# Reading a minibinder interface on a DUF4189 protein

The starting design is a helical minibinder of 94 residues that rests mainly with its third and fourth helices against a DUF4189 domain-containing protein from Burkholderiales.

Target sequence: MKLLSSLDRRLLPALALGGLLGLAGAQAAPAGDAGPQLIGRLGKVAYYLVPPEQATDRAWYDRAIASVCEASESCFVRFYTNSQGVTPTLPLPEAIEREPTVMFQRSIKHGGQLFRWSCRLARSNNPADCF

Starting binder: SKKEEEEKIFEDFKREIKDLLKEALEGKDPQETYNKFERLSSIILSFHKKSDDDVFIQFFTNMLLFVKQVLQLLKSSDFPSLSGLGILFDDFID

In silico complex, binder last:
């Protein structure tokens, strides 16, 4: 069975230390509004709290992404209102999973980035406009 | 060694996800493809639970998060988004 072949790789400090991106999340959100607050990490994905009053403000997300993602690096982040204050775990608790606002993903290896509104917040019912 | 075995298992899972993504994007049998991803997710989860190597725990975590997105997109029949997600796969899984 192919699935039983295992690997010795690992050369992957980036994951556990997500510190590249997680540590970046500790810096300068713009003064004058609450910046992104890291809720937790699962693998490569960093989970951030967005203040409810900023949840639909595109400019807030642009600033938040700039503050937590280095432009020259891959970055996989999710934003949530997380009104029940739960920590991301595997599997993701329903309480946090039902409160997404924005997903942002950037890959420098293959190019491309994706910024998508949650359908919870989008004005369009077209699935291609939101996630 | 156990580490060598987990690396082989990780590479096999990567290959299997790629093969299933190709199958999904061909669109021949979406329900069968969905079921295959569910079964694969269950197998990956069992290795995630058994692993005591933080590195492989994170690898399997990333795979489970990726497959969850795939299952959601298959359920909604959002094939354009599925194709876009597939482009990110190698960078996501690392």
């Amino acid at each position: 069975m192919k699935l039983l072949s295992s690997l010795d790789r690992r050369l992957l400090p980036a994951l556990a230390l997500g510190g590249l991106l997680g540590l970046a999340g500790a810096q300068a959100a713009p003064a004058g509004d609450a910046g992104p607050q890291l809720i937790g990490r699962l693998g490569k994905v960093a989970y951030y709290l967005v203040p409810p009053e900023q949840a639909t403000d595109r400019a807030w997300y642009d600033r938040a992404i700039a503050s937590v993602c280095e432009a020259s690096e891959s970055c996989f982040v999710r934003f949530y209102t997380n009104s029940q204050g739960v920590t991301p775990t595997l599997p993701l608790p329903e309480a946090i999973e039902r409160e997404p606002t924005v997903m942002f993903q950037r890959s420098i290896k293959h190019g491309g980035q994706l910024f998508r509104w949650s359908c919870r917040l989008a004005r369009s019912n077209n699935p291609a406009d939101c996630f | 060694s156990k580490k060598e075995e987990e690396e082989k298992i990780f590479e096999d899972f990567k290959r299997e996800i790629k093969d299933l993504l190709k199958e999904a994007l061909e669109g021949k049998d979406p329900q069968e493809t969905y079921n295959k991803f569910e079964r694969l997710s269950s197998i990956i989860l069992s290795f995630h639970k058994k692993s005591d190597d933080d590195v492989f725990i994170q690898f399997f975590t990333n795979m489970l998060l990726f497959v969850k997105q795939v299952l959601q997109l298959l359920k909604s029949s959002d094939f354009p988004s599925l194709s876009g997600l597939g482009i990110l796969f190698d960078d996501f899984i690392d």

On helix 3, binder T61, L64 and L65 cover a nonpolar patch formed by target L42, V45 and L90, while binder K68 pairs with target E97. On helix 4, binder L88 and F92 lie on the target's strands, and binder D91 hydrogen-bonds to target S74, S107 and the I108 backbone.

All structures and binding effects described here are inferred by computation, and none has been observed in an experiment. Each round makes one or more swaps in the template, the best binder so far, and is judged against it.

## Helix 3 and the polar contacts of helix 4

Round 1 combines L65->N and D91->E. Binder L65 touches target L42 and V45, and binder D91 holds the hydrogen bonds around target S107. The predicted effect is strongly negative, and the variant cannot be placed reliably. A polar amide may suit the nonpolar patch poorly, and a longer acid may overshoot its partners, but this round cannot separate the two.

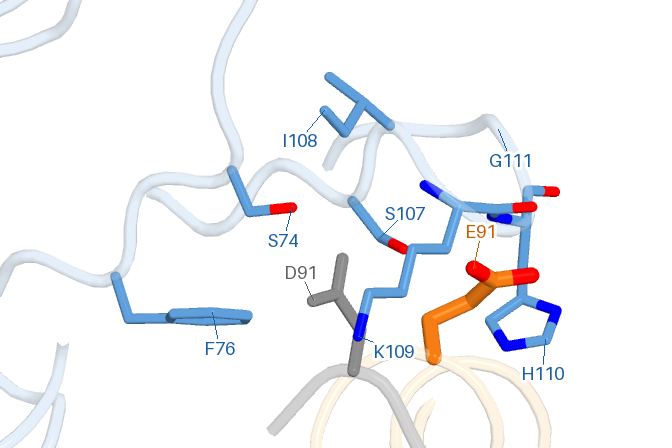
D91->E is overlaid on the earlier pose near target S74, S107 and K109, with the old side chain gray, the new one orange and target residues blue. The close-ups each come from a single predicted structure, whose polar contacts are dashed; some don't hold up in repeat predictions, and the text doesn't count them.

Round 2 makes T61->A, at a helix 3 residue lying against target L42 and L90. The modelled interface deteriorates sharply, leaving no dependable binding geometry. Alanine is probably too small to fill the space that the branched threonine occupies.

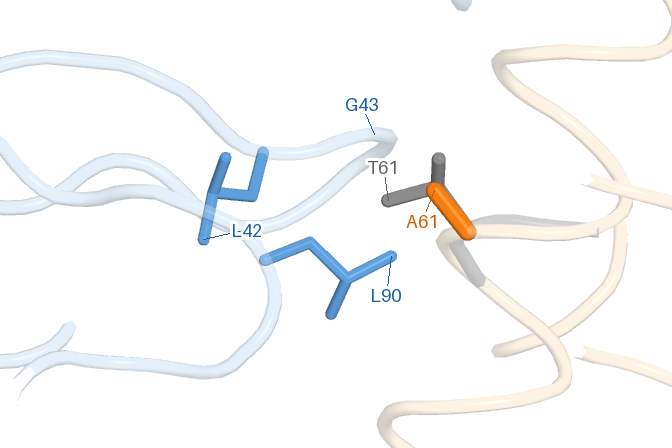
T61->A is laid onto the earlier pose beside target L42, G43 and L90.

## The binder's periphery and the nonpolar patch

Round 3 pairs E6->I in helix 1 with D78->K in the loop before helix 4. Binder E6 has no lasting target contact, and D78 only grazes target R116. The variant underperforms badly in silico and finds no trustworthy placement. A lysine near that arginine could be repelled, although the helix 1 swap may contribute too.

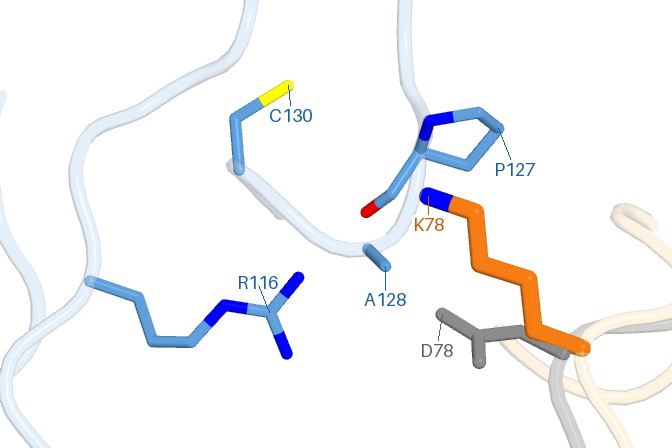
D78->K is superimposed on the earlier pose near target R116, P127 and A128.

Round 4 tries K8->A, at another helix 1 position without a regular partner on the target. Predicted binding is essentially unchanged, and the template stays. The binder shifts, but alanine makes no steady contact either, suggesting that this side chain matters little.

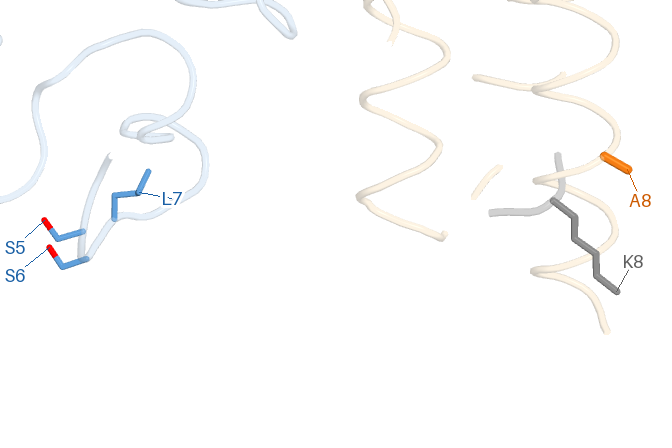
K8->A is shown with target S5, S6 and L7.

In round 5, L65->V changes the helix 3 leucine that meets target L42 and V45. The swap is predicted to diminish binding greatly, and the binder's position becomes uncertain. Nonpolar character alone seems insufficient: valine has a shorter reach than leucine and is less comfortable in a helix.

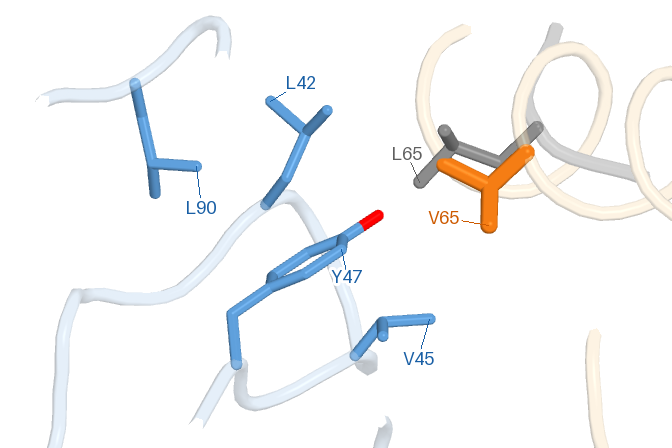
L65->V appears with target L42, V45, Y47 and L90.

Round 6 brings E5->W and E7->R to helix 1, where neither glutamate consistently touches the target. The predicted effect is severely negative, with no credible pose. The contacts do not explain this loss.

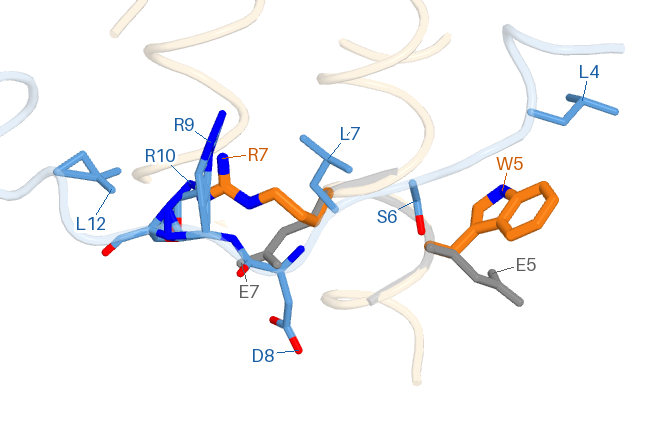
E5->W and E7->R are laid onto the earlier pose near target L7, D8, R9 and R10.

## Helix 4 and its preceding loop

Round 7 makes L88->F, where the binder's leucine rests on target Q105 and S107. The modelled interface improves greatly, and this variant becomes the template. Binder F88 keeps those partners and also reaches target F76, R106, G112, Q113 and L114. As the pose adjusts, binder Q69 meets target M103 and binder Q72 meets target F131, while binder D91 stops leaning on target K109. The broad, flat ring probably covers the strand surface more fully than leucine can.

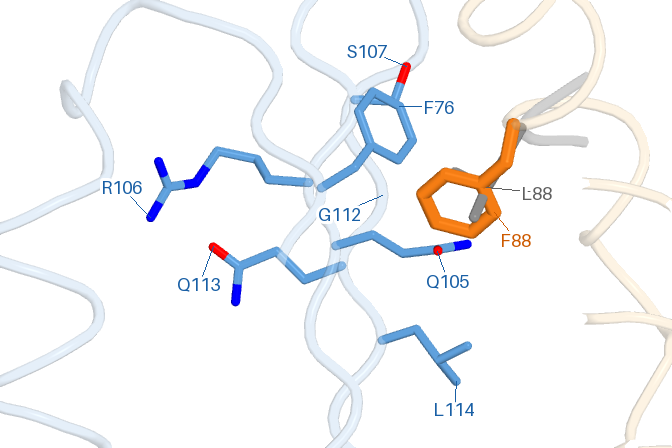
L88->F is shown among target F76, Q105, S107 and L114.

Round 8 tests F92->D, one helical turn along, where the binder's ring contacts target V45 and F76. This variant falls far short of the template in silico and has no reliable placement. The likely cost is putting a charge, which prefers water, against nonpolar side chains.

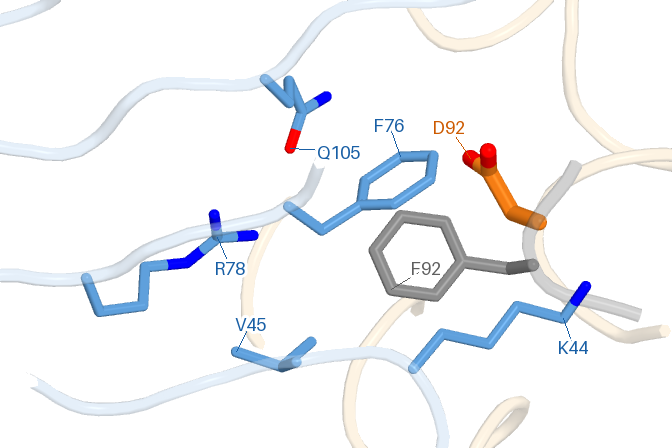
F92->D is overlaid on the earlier pose near target V45, F76 and R78.

Round 9 makes S77->N in the binder's loop, where serine brushes target A128. The predicted effect is negative. Asparagine finds no lasting partner, the binder moves, and its Q72 loses contact with target F131. The loop may help position the end of helix 3, so the cost could be indirect.

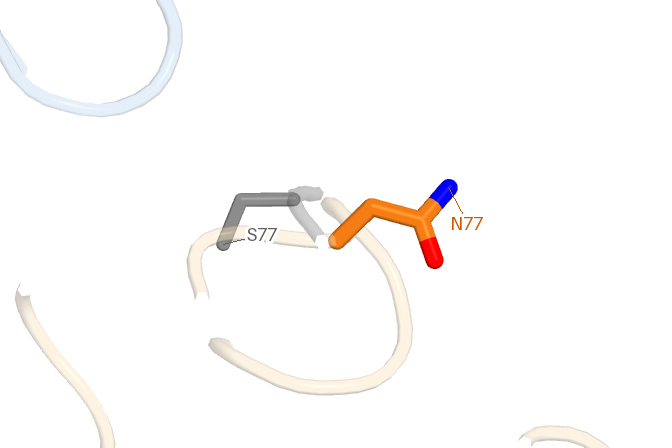
S77->N is shown with the old binder laid onto the new pose and no target residue close enough to draw.

Round 10 applies F92->Y to the ring lying on target V45 and F76. The modelled interface holds about level, and the swap is not carried forward. Tyrosine keeps both contacts and adds hydrogen bonds to target R78 and Q105. These may only repay the cost of taking the polar groups out of water, so added hydrogen bonds need not bring a gain.

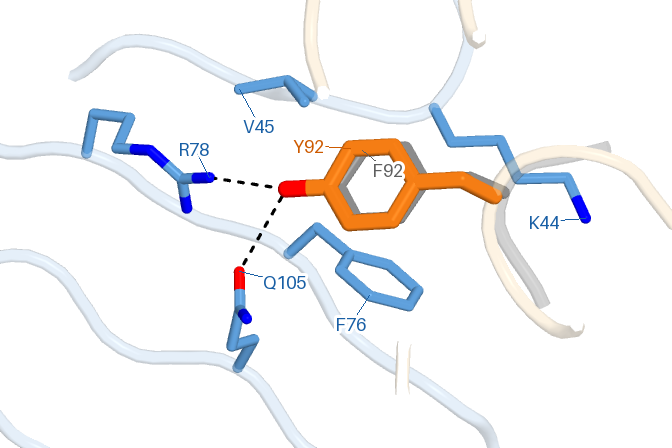
F92->Y appears with target V45, F76, R78 and Q105.

Round 11 replaces the same ring, still against target V45 and F76, through F92->L. The swap is predicted to boost binding, and L92 joins F88 in the template. Leucine retains target F76 and touches target K44 in place of V45. Taken with the aspartate and tyrosine results, this suggests that the site needs nonpolar contact, and that a smaller aliphatic group fits more easily than a ring.

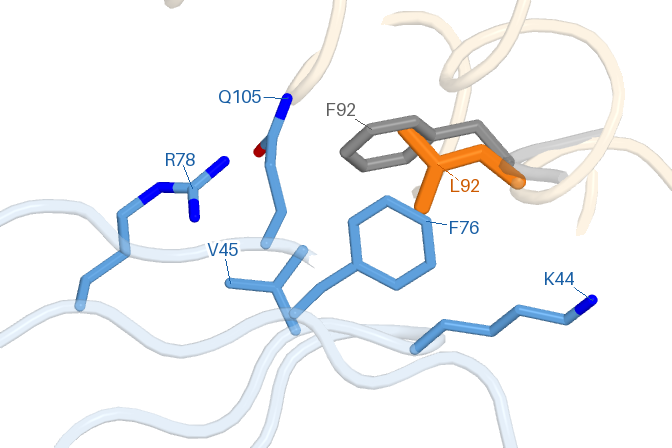
F92->L is shown beside target K44, V45 and F76.

## The polar side of helix 3 and nearby helix 4

Round 12 combines Q58->N and N62->D. Binder Q58 lightly touches target G43, while binder N62 sits against target G43 and K44 and hydrogen-bonds to the K44 backbone. The modelled interface deteriorates markedly. Binder N58 settles on target G43, and D62 keeps the asparagine's contacts. Elsewhere, binder D91 closes on target S74, and binder L92 trades its packing against target K44 for a hydrogen bond through its own backbone. These small changes do not account for so large a loss.

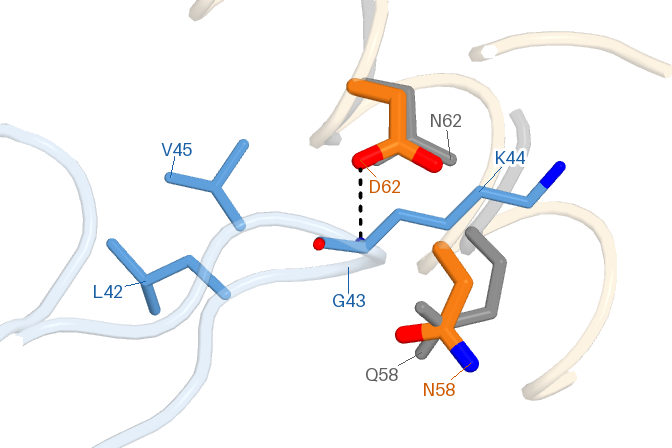
Q58->N and N62->D are shown with target L42, G43, K44 and V45.

Round 13 takes N62->D alone, at the same contact with target G43 and K44. The predicted effect is again strongly negative, so this swap suffices for a large loss. Its contacts persist, and hydrogen bonds even appear between binder D91 and the target K109 backbone, and between the binder L92 backbone and target K44. In this pose, a charged carboxylate may be a poor substitute for a neutral amide held against the target's backbone.

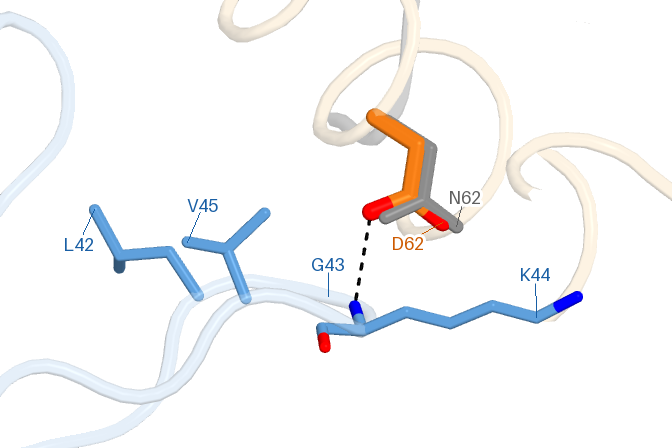
N62->D appears beside target G43 and K44, flanked by L42 and V45.

Round 14 joins N62->D with G84->R. Binder N62 lies on target G43 and K44, whereas G84, in helix 4, has no stable target contact. The pair outperforms the template in silico, and both swaps are carried forward.

The binder now sits differently. Its R84 hydrogen-bonds to the target Q113 backbone, and its D62 forms a salt bridge with target R78 and a hydrogen bond with target Y47. Binder D54 and I57 gain target P91, and binder V55 gains target L42. In exchange, binder H48 and T61 leave target L90, and T61 also leaves target L42. Since only G84->R separates this variant from the previous one, arginine plausibly favors a pose in which the aspartate has a positive partner. Its value without D62 is untested.

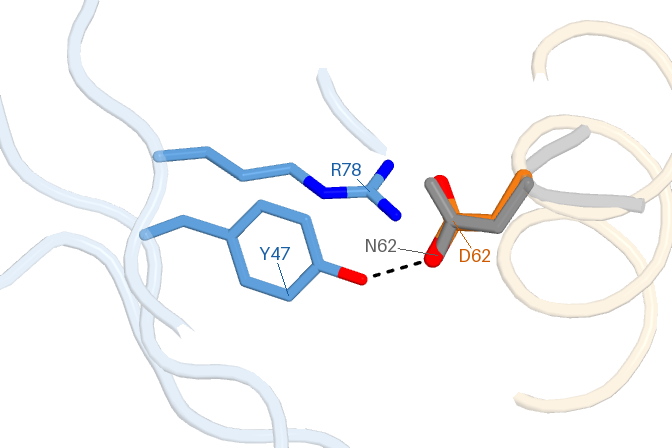
N62->D is shown with target Y47 and R78, with the old binder laid onto the new pose.

## Helix 4 at the target's K109 loop

Round 15 makes D91->E alone. Binder D91 now forms a salt bridge with target K44 and hydrogen-bonds to target S74, S107 and the backbone of I108 and K109. The swap is predicted to diminish binding substantially. Glutamate keeps the bonds to the serines but loses the salt bridge and the bonds to the loop backbone, while binder D90 lets go of target K109 and H110. The charge is the same, so the extra methylene probably disturbs a closely spaced network.

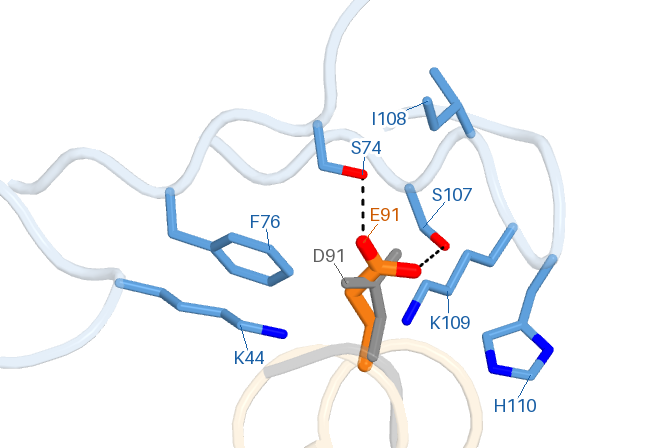
D91->E appears among target K44, S74, S107, I108, K109 and H110.

## Helix 3 across the target's strands

Round 16 introduces F59->E, where the binder's phenylalanine lies against target L42. The variant underperforms by a wide margin in silico, and no convincing pose emerges. A carboxylate is presumably unable to replace the ring's nonpolar contact with leucine.

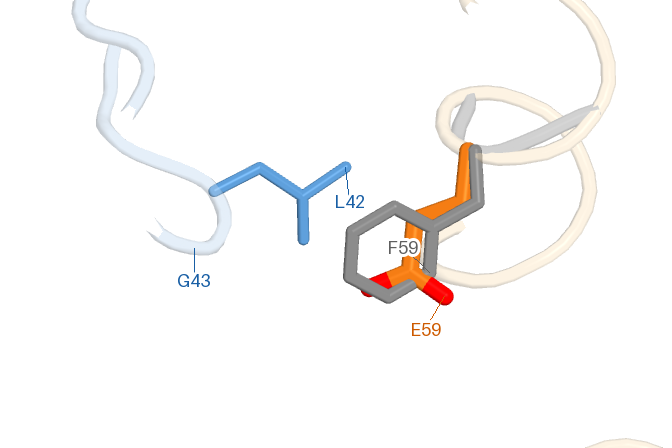
F59->E is laid onto the earlier pose beside target L42 and G43.

Round 17 makes L65->A, at a leucine that in the current pose only skims target R78 and M103. The predicted effect is heavily negative, and the binder's placement is unresolved. Such light contacts do not explain the result. Because valine also fares poorly, as does the variant containing asparagine, leucine may help support the binder's own helical packing.

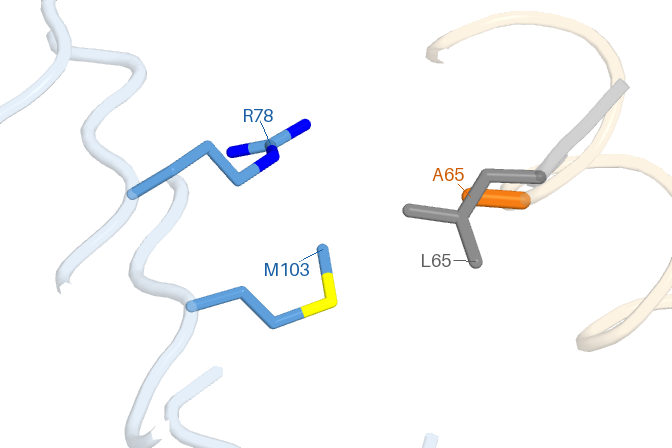
L65->A is shown with target R78 and M103.

Round 18 tests D62->Y, replacing the aspartate that engages target Y47 and R78. The modelled interface deteriorates severely, with no well-defined pose. Tyrosine cannot make the salt bridge, and its bulk may crowd the site.

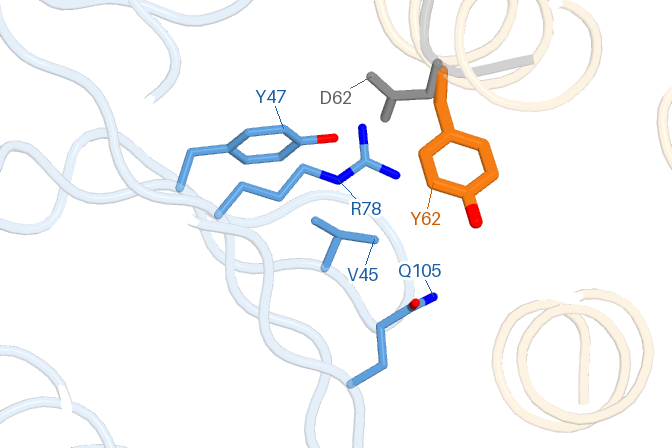
D62->Y is overlaid on the earlier pose near target V45, Y47, R78 and Q105.

## The whole interface

The best design overall is the template from round 14, which carries N62->D, G84->R, L88->F and F92->L. It far outperforms the starting design in silico, and its interface is predicted with confidence.

Final binder: SKKEEEEKIFEDFKREIKDLLKEALEGKDPQETYNKFERLSSIILSFHKKSDDDVFIQFFTDMLLFVKQVLQLLKSSDFPSLSRLGIFFDDLID

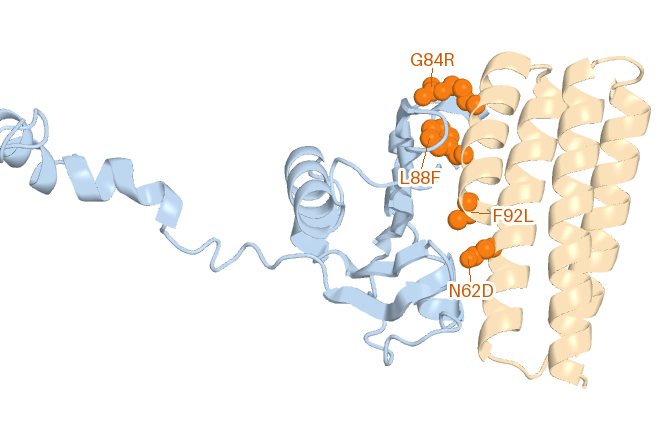
The final complex shows the target in pale blue and the binder in pale orange, with side chains that differ from the start as orange spheres.

On helix 4, the predictions favor a broad aromatic ring at binder position 88, spanning target Q105, S107 and L114. At binder position 92 they favor a nonpolar side chain against target F76, with leucine ahead of phenylalanine or tyrosine. Binder position 91 does better with the short aspartate, which reaches target K44, S74, S107 and the nearby loop backbone.

On helix 3, they favor keeping binder F59 against target L42 and retaining leucine at 65. Threonine is preferred to alanine at 61, at least in the starting pose. Aspartate at binder position 62 is favored only alongside arginine at 84, in a pose that presents it to target Y47 and R78.

The predictions argue against acids at binder positions 59 and 92, smaller side chains at 61 and 65, a longer acid at 91 and tyrosine at 62. They also call for care at the binder's periphery, where some swaps diminish predicted binding even though the original residues hardly meet the target.